# Editing an antibody Fv against a Pseudomonadota substrate-binding domain-containing protein

The target is a substrate-binding domain-containing protein from Pseudomonadota.

Target sequence, possibly a single domain: MKNIKLLGSAMLVSLALFSQSSLAKEYKIGASLLTQQHPFYIDLANAMKEEAKKDNVNLSVSIANQDLNKQLSDVEDFITKKVDAIIVSPVDSKGVQAAIIKADKAGIPVITVDVAAEGVPVVSHVATG

Starting Fv, with heavy (H:) and light (L:) chains each numbered sequentially: VH: QVQLVQSGAEVKKPGASVKVSCKVSGYNAKYYAIHWVRQAPGKGLEWMGGFIPVLRLRIYAQKFQGRVTMTEDTSTDTAYMELSSLRSEDTAVYYCATSRIRRLFDVEFDPWGQGTLVTVSS VL: QSVVTQPPSVSAAPGQKVTISCSGSSSNIGALYVSWYQQLPGTAPKLLIYDNKPSSSGIPDRFSGSKSGTSATLGITGLQTGDEADYYCGTADAETFSAVFGGGTKLTVL

Folding the sequences together gives this model.
């Protein structure tokens, strides 16, 4: 019966020394990325997935594929699921602003990824962009 | 409003480890990331890595991969940077600094801790 | 050394203007925002400029930033002896997935 007490990995053996079975809080992170075709966003997604393996993190990555309506739906879905944080690479900084404000009002921090990538405008909170 | 107070100076021998603490007042992990930057005597600023608690995301500079670990204790509002396998060239002042997390790849470090001198000598 | 470069020193007389350059590449300054830090002797760095603007209302407006292509510039007008410090530019690099500082510029006010 080797998995019942160690259902968490070998690292949870160390946490089991604290006798807290309810401490396995899973952090839920939602990401809506502008595209998957630029190497930067591929590298970002991979880095987040690698870090998620080291902690108790559930990372959901959605690719907006430059579709604003898709991205708005992604953010609304993350709010409904009550994720702990949202990462957004905005398709349109003005068009996504209301969804970002709604997430903030729900107590969900929004972090933007605003890299001027080749052939893709990257504007988060710039008034002229 | 955010203030950072670091642990005191340390003297270490080569091969040892050091763990520098950074106590944060006014810190809310939802809104801030913690970064570690060092400065060797007479040299410039060198970013070592950052930790974004709400994302559980750690990013280490390539130079320090495998030697650095950045952690926090939320019960005491204290961030830690541990550097192992110390060498004499690791002699430096080690700073913690915060940044807002509204943009993942912005270097906007404010405020900074007072710095912790780590001296590595035999 | 740093993939982002600064002149090692600049100098000017009190009341004059000086600029400090920060040269990078398309993966850092060309793609991301730039910040500037003042480090007075024996102290921690202090954020002056972010995205070409003073970081707070406590920063005198004689400090300014600009960016063009892969280069950024810190401008300081009306130089005072208290401006004598080391100045660093900072940005991120999208290729190395890291933060990066310029090598620093020592400003002497003579």
């Amino acid at each position: 019966m080797k998995n019942i007490k160690l259902l968490g990995s070998a690292m949870l053996v160390s946490l089991a020394l604290f006798s807290q079975s309810s401490l396995a809080k899973e952090y839920k992170i939602g990401a809506s990325l502008l595209t998957q075709q630029h190497p930067f966003y591929i590298d970002l997604a991979n880095a987040m997935k690698e870090e998620a393996k080291k902690d108790n993190v559930n990372l959901s990555v959605s690719i907006a594929n430059q579709d604003l309506n898709k991205q708005l739906s992604d953010v609304e879905d993350f709010i409904t699921k009550k994720v702990d944080a949202i990462i957004v690479s905005p398709v349109d900084s003005k068009g996504v602003q209301a969804a970002i404000i709604k997430a903030d009002k729900a107590g969900i921090p929004v972090i933007t990824v605003d890299v001027a990538a080749e052939g893709v405008p990257v504007v988060s909170h710039v008034a002229t962009g | 409003q955010v203030q950072l107070v670091q642990s005191g100076a340390e003297v270490k021998k080569p091969g040892a480890s050091v763990k520098v603490s950074c106590k944060v007042s006014g810190y809310n992990a939802k809104y801030y990331a913690i970064h570690w930057v060092r400065q060797a005597p007479g040299k410039g600023l060198e970013w070592m890595g950052g930790f974004i608690p709400v994302l559980r995301l750690r990013i280490y500079a390539q130079k320090f991969q495998g030697r650095v670990t950045m952690t926090e204790d939320t019960s005491t509002d204290t961030a830690y940077m541990e550097l192992s396998s110390l060498r004499s060239e690791d002699t430096a002042v080690y700073y913690c600094a915060t940044s807002r997390i509204r943009r993942l790849f912005d270097v906007e470090f404010d405020p900074w801790g007072q710095g912790t001198l780590v001296t590595v000598s035999s | 050394q740093s993939v982002v470069t600064q002149p090692p020193s600049v100098s000017a007389a009190p009341g004059q203007k000086v600029t400090i350059s920060c040269s990078g590449s398309s993966s850092n300054i060309g793609a991301l925002y730039v910040s500037w830090y003042q480090q007075l002797p024996g102290t921690a760095p202090k954020l002056l400029i972010y995205d070409n603007k003073p970081s707070s209302s406590g920063i005198p407006d004689r400090f300014s930033g600009s960016k063009s292509g892969t280069s950024a510039t810190l401008g300081i007008t009306g130089l005072q002896t208290g401006d004598e410090a080391d100045y660093y530019c900072g940005t991120a690099d999208a290729e190395t997935f890291s933060a990066v500082f310029g090598g620093g510029t020592k400003l002497t006010v003579l």

All structures and binding effects described here are predicted by computation, not measured in a laboratory.

## 1. What do H:R58D and H:L104R do together?

In CDR-H2, H:Arg58 forms a salt bridge with target Asp55. In CDR-H3, H:Leu104 rests against target Leu44 and Val113 and shares a backbone hydrogen bond with Thr112.

The pair is predicted to be severely damaging, so the starting design remains the baseline. No reliable bound arrangement emerges. Charge repulsion from Asp55 or a charge in a hydrophobic site could each be responsible.

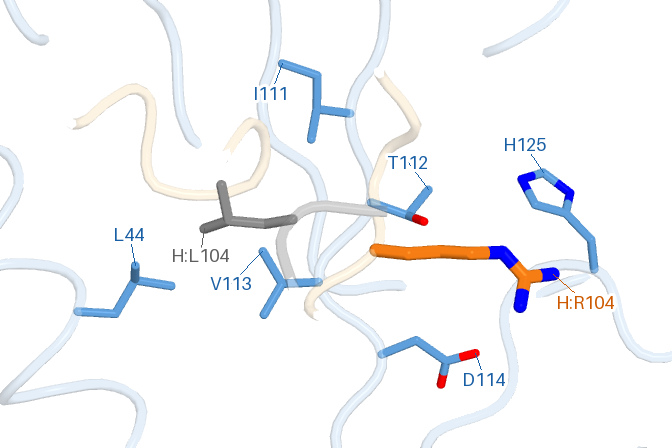
H:L104R overlaid on the baseline pose, with the old side chain gray, the new one orange, and target residues including Leu44, Thr112 and Val113 blue. Each close-up shows one of several predicted models, with close polar atoms joined by dashes; the text counts only contacts that most of the models share.

## 2. How does H:L104A fare alone?

This edit shortens the leucine that touches target Leu44 and Val113.

The mutant is expected to be a far weaker binder and is dropped. It cannot be placed confidently on the target. Alanine can still make backbone hydrogen bonds, so the lost hydrophobic bulk is the likely cause.

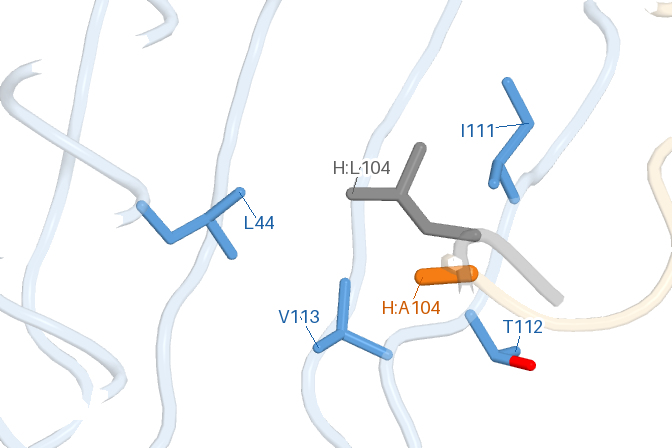
H:L104A overlaid on the baseline pose, beside target Leu44, Ile111, Thr112 and Val113.

## 3. What follows from L:F97L?

L:Phe97, in CDR-L3, lies against the target's helical residues Phe40 and Leu44.

The edit is predicted to be tolerated, and the baseline stays. Leucine touches target Phe40 and Asp43, while H:Phe105 picks up Leu44 and H:Lys30 loses Pro109. The takeover of Leu44 may compensate for the missing ring.

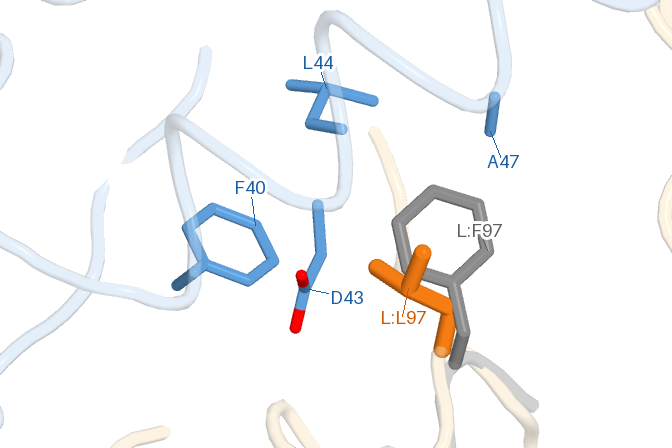
L:F97L with target Phe40, Asp43, Leu44 and Ala47.

## 4. What happens with H:V54I and H:R56K?

Both sit in CDR-H2. H:Val54 touches target Ala85, while H:Arg56 contacts Tyr27 and Val57 and forms a salt bridge with Asp55.

The predicted effect is about neutral, and neither edit is kept. In a shifted pose, H:Ile54 meets target Pro109 and Ile111 and hydrogen-bonds to Tyr27 through its backbone. H:Lys56 retains Tyr27 and Val57 but loses Asp55, and H:Lys30 leaves Pro109. Gains and losses may cancel.

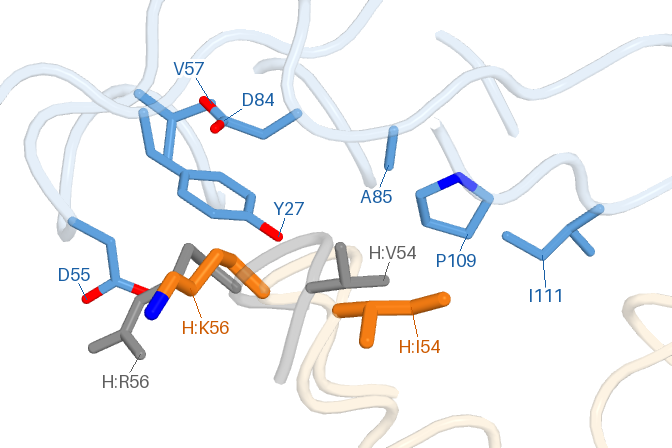
H:V54I and H:R56K with target Tyr27, Asp55, Val57, Ala85, Pro109 and Ile111.

## 5. What does H:R103P do?

H:Arg103, in CDR-H3, only grazes target Ile111, Thr112 and Asp114.

Here the predicted effect is strongly negative, and the baseline stands. The mutant has no convincing pose. Both neighbouring binder residues bond to the backbone of target Thr112, so proline's rigid ring probably distorts that pairing.

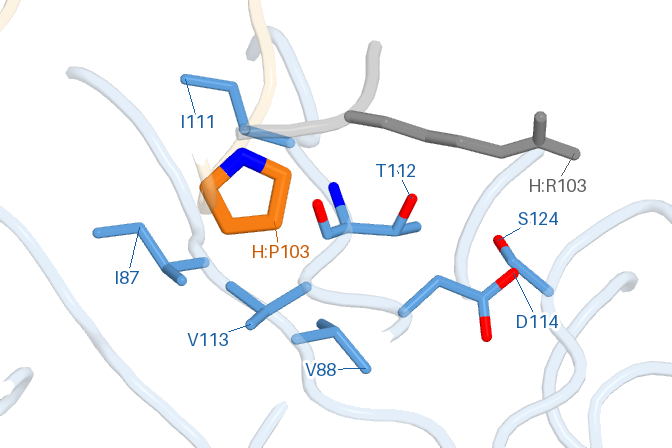
H:R103P overlaid on the baseline pose, near target Ile111, Thr112, Val113 and Asp114.

## 6. What is the effect of H:L55R?

H:Leu55, in CDR-H2, nestles among Ile29, Ile87 and Ile111 on the target's strands.

Arginine is predicted to be highly damaging and is discarded. No dependable complex is found, plausibly because three isoleucines offer nothing to offset a buried charge.

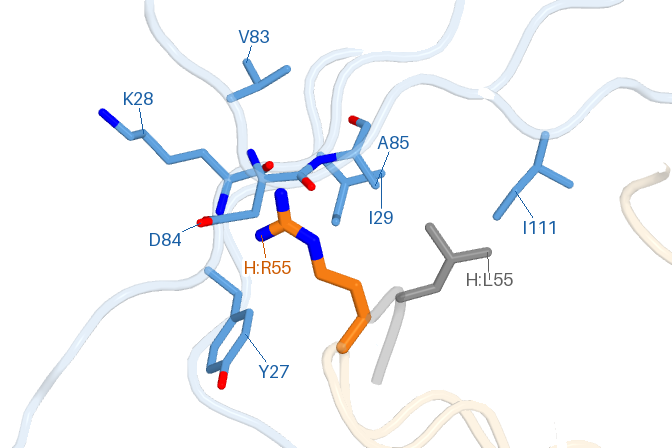
H:L55R overlaid on the baseline pose, near target Tyr27, Ile29, Ala85 and Ile111.

## 7. How does H:I101V compare with the baseline?

H:Ile101, in CDR-H3, contacts target Ile111. Valine is one carbon smaller.

This mutant is expected to be a stronger binder and becomes the baseline. Valine still contacts Ile111, and the pose shifts. A smaller side chain may let the loop settle better, though the contacts alone do not explain the gain.

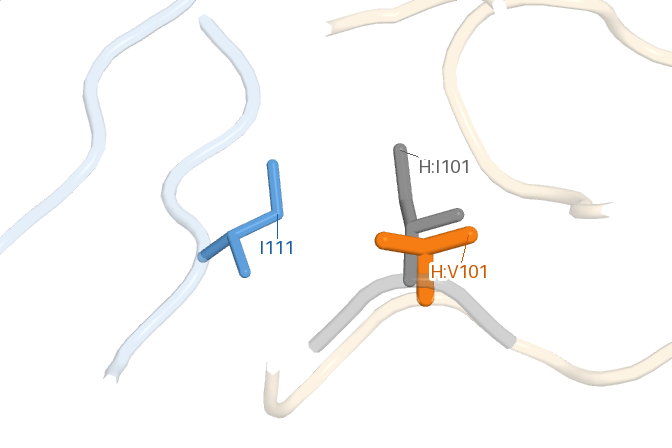
H:I101V beside target Ile111.

## 8. What comes of pairing H:S99E with L:A94I?

H:Ser99, in CDR-H3, has no consistent target contact. L:Ala94, in CDR-L3, touches target Val115.

The combination is predicted to be advantageous, and both edits join the baseline. The pose shifts, and L:Ile94 reaches target Phe40 as well as Val115. L:Ala31 gains a backbone hydrogen bond with target Ala116 and contact with Ala117. Added hydrophobic packing could explain the result, but H:Glu99, though it has no stable contact, may contribute indirectly.

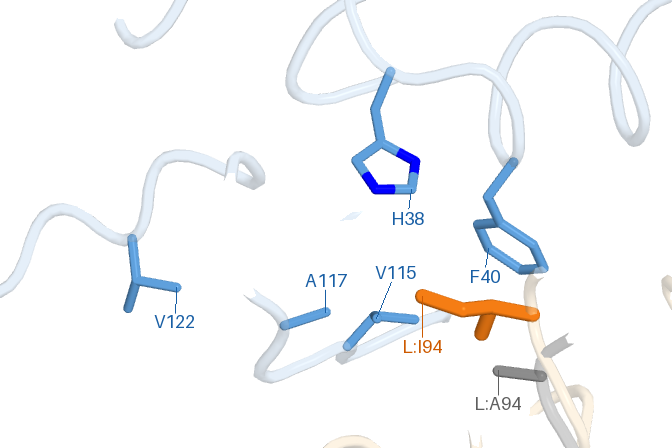
L:A94I with target His38, Phe40, Val115 and Ala117.

## 9. What if L:I94A accompanies L:F97L?

L:Ile94 spans target Phe40 and Val115, while L:Phe97 now touches Phe40, Asp43, Leu44 and Ala47.

Predicted binding is about unchanged, so the baseline holds. L:Ala94 keeps only Phe40, and L:Leu97 keeps Phe40 and Asp43. Elsewhere, H:Leu57 and H:Arg58 engage target Glu51, and H:Arg58 gains a salt bridge with Asp55, perhaps balancing the lost packing.

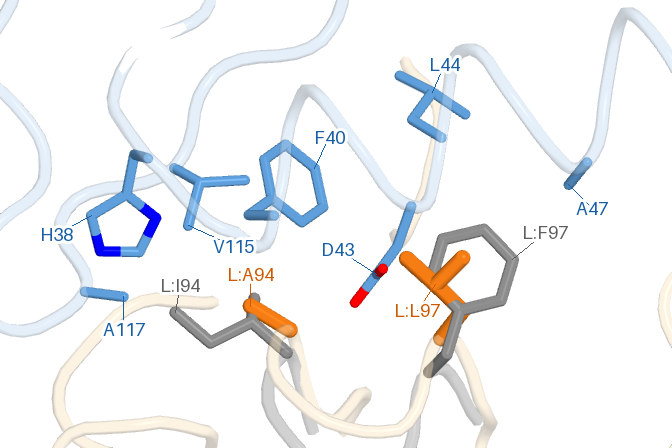
L:I94A and L:F97L with target Phe40, Asp43, Leu44, Ala47 and Val115.

## 10. How do H:V101W and L:F97H play out?

H:Val101 touches target Ile111, and L:Phe97 lies along the helix from Phe40 to Ala47.

The mutant is expected to be a much weaker binder and is set aside. In a shifted pose, tryptophan still meets Ile111, but histidine makes no lasting contact and L:Ala31 loses target Ala117. Tryptophan's bulk, histidine's polarity or both may be at fault.

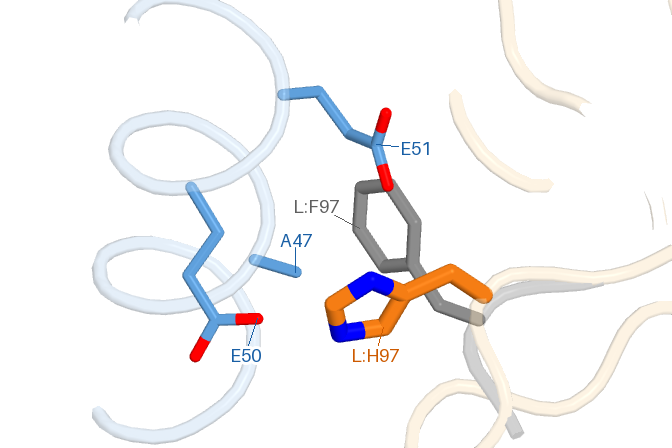
L:F97H near target Ala47, Glu50 and Glu51, with the baseline overlaid on the mutant's pose.

## 11. What does H:A29S change?

H:Ala29, in CDR-H1, has no regular partner on the target.

Serine is predicted to be tolerated, with no clear gain, and is not adopted. It finds no partner either, which probably explains why the added hydroxyl matters little.

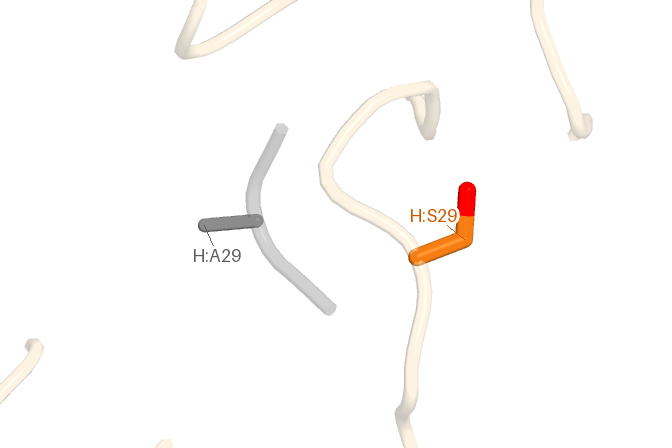
H:A29S, with the baseline overlaid on the mutant's pose and no target residue close enough to draw.

## 12. What results from H:V101I plus H:R103G?

H:Val101 sits against target Ile111, while H:Arg103 lightly brushes Ile111 and Thr112.

The predicted effect is negative, and neither edit is retained. H:Ile101 now only skims Ile111, and H:Gly103 only skims Thr112. Undoing the earlier valine edit may cost some fit, and glycine may loosen the loop, but their shares cannot be separated.

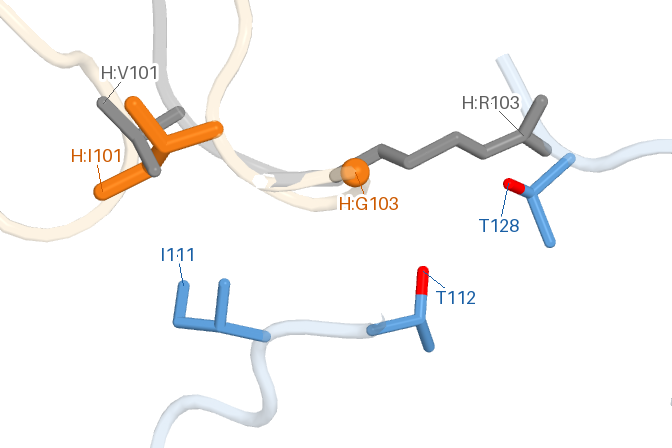
H:V101I and H:R103G with target Ile111, Thr112 and Thr128.

## 13. How does H:V107T combine with L:F97L?

H:Val107, in CDR-H3, makes no persistent target contact. L:Phe97 touches target Phe40, Asp43, Leu44 and Ala47.

Together their predicted effect is positive, and this mutant becomes the baseline. H:Thr107 also lacks a stable contact, while L:Leu97 keeps Phe40 and Asp43. H:Leu57 trades target Ala47 for Glu51, H:Arg58 gains a backbone hydrogen bond to Glu51 and a salt bridge with Asp55, and L:Ala31 loses Ala117.

Mutant 9 gained the same contacts without improving, so they do not fully explain the result. Since L:F97L alone was neutral on the starting design, threonine may help indirectly, but it is never tested alone.

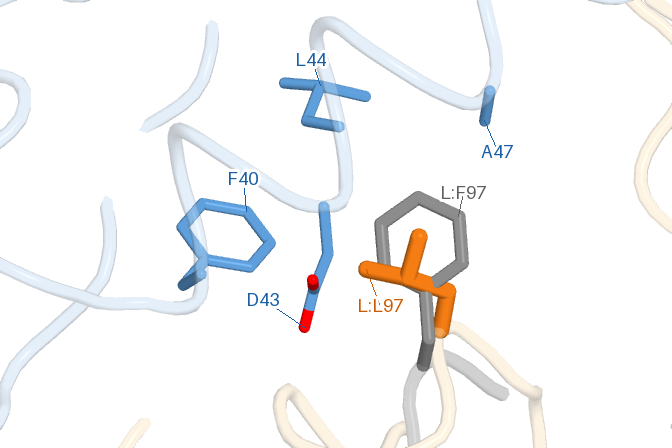
L:F97L beside target Phe40, Asp43, Leu44 and Ala47.

## 14. What happens with H:F105E?

H:Phe105, in CDR-H3, leans on target Phe40 and Leu44.

Glutamate is predicted to be damaging and is not carried forward. It contacts target Val113, Asp114 and Val115 instead, hydrogen-bonding to the Asp114 backbone. H:Leu104 loses Ile111, H:Leu57 moves from Glu51 to Ala47, and H:Arg58 loses its backbone bond to Glu51. The new polar contact apparently cannot replace a ring covering the hydrophobic helix face.

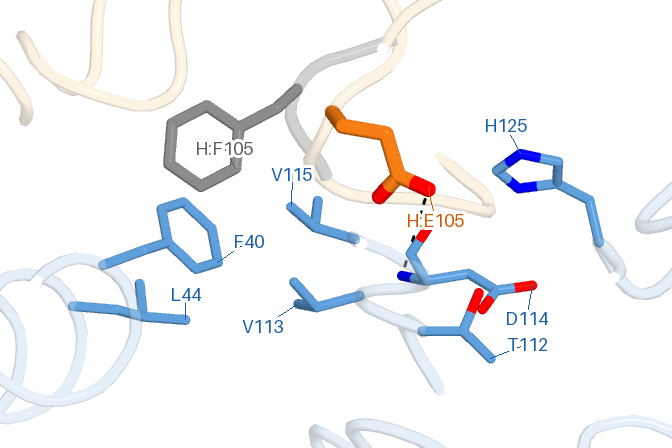
H:F105E with target Phe40, Leu44, Val113, Asp114 and Val115.

## 15. How does H:L57Y fare?

H:Leu57, in CDR-H2, contacts the target's helical residues Met48 and Glu51.

The mutant is expected to be a weaker binder, leaving the baseline in place. Tyrosine touches Ala47 and Glu51 but not Met48. H:Arg58 loses its salt bridge with Glu51, although H:Leu55 gains target Ile29. The larger ring may fit poorly beside Met48.

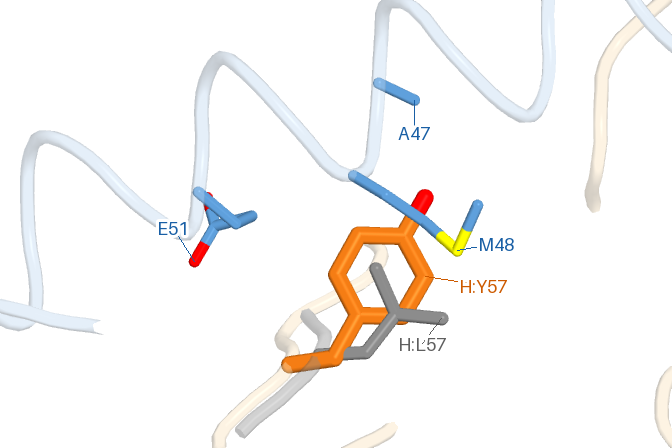
H:L57Y with target Ala47, Met48 and Glu51.

## Which design comes out best?

Mutant 13 does, carrying H:S99E, H:I101V, H:V107T, L:A94I and L:F97L. It is expected to be a far stronger binder than the starting design, and its interface is modelled with confidence.

Final sequence: VH: QVQLVQSGAEVKKPGASVKVSCKVSGYNAKYYAIHWVRQAPGKGLEWMGGFIPVLRLRIYAQKFQGRVTMTEDTSTDTAYMELSSLRSEDTAVYYCATERVRRLFDTEFDPWGQGTLVTVSS VL: QSVVTQPPSVSAAPGQKVTISCSGSSSNIGALYVSWYQQLPGTAPKLLIYDNKPSSSGIPDRFSGSKSGTSATLGITGLQTGDEADYYCGTADIETLSAVFGGGTKLTVL

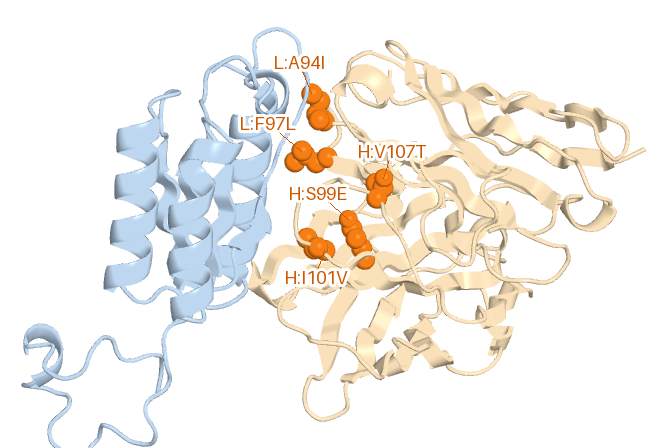
The final complex, with the target pale blue, the binder pale orange and side chains that differ from the start as orange spheres.

## What does this target want from a binder?

The predictions favor hydrophobic side chains around a backbone pairing that joins H:Arg102 and H:Leu104 to target Thr112. Leucine suits H:104, against Ile111 and Val113, and H:55, against Ile87 and Ile111. At H:101, valine is preferred to isoleucine beside Ile111.

Along the target's helix, they favor phenylalanine at H:105 for Phe40 and Leu44, and leucine at H:57 for Met48. L:97 accepts leucine or phenylalanine. L:Ile94 links target Phe40 and Val115, and H:Arg58 complements the acidic Glu51 and Asp55, though neither contribution is isolated.

The predictions argue against arginine at H:55, alanine at H:104, glutamate at H:105, tyrosine at H:57 and proline at H:103. H:R58D, H:L104R, H:V101W, H:R103G and L:F97H are also suspect, but each is tested only alongside another edit.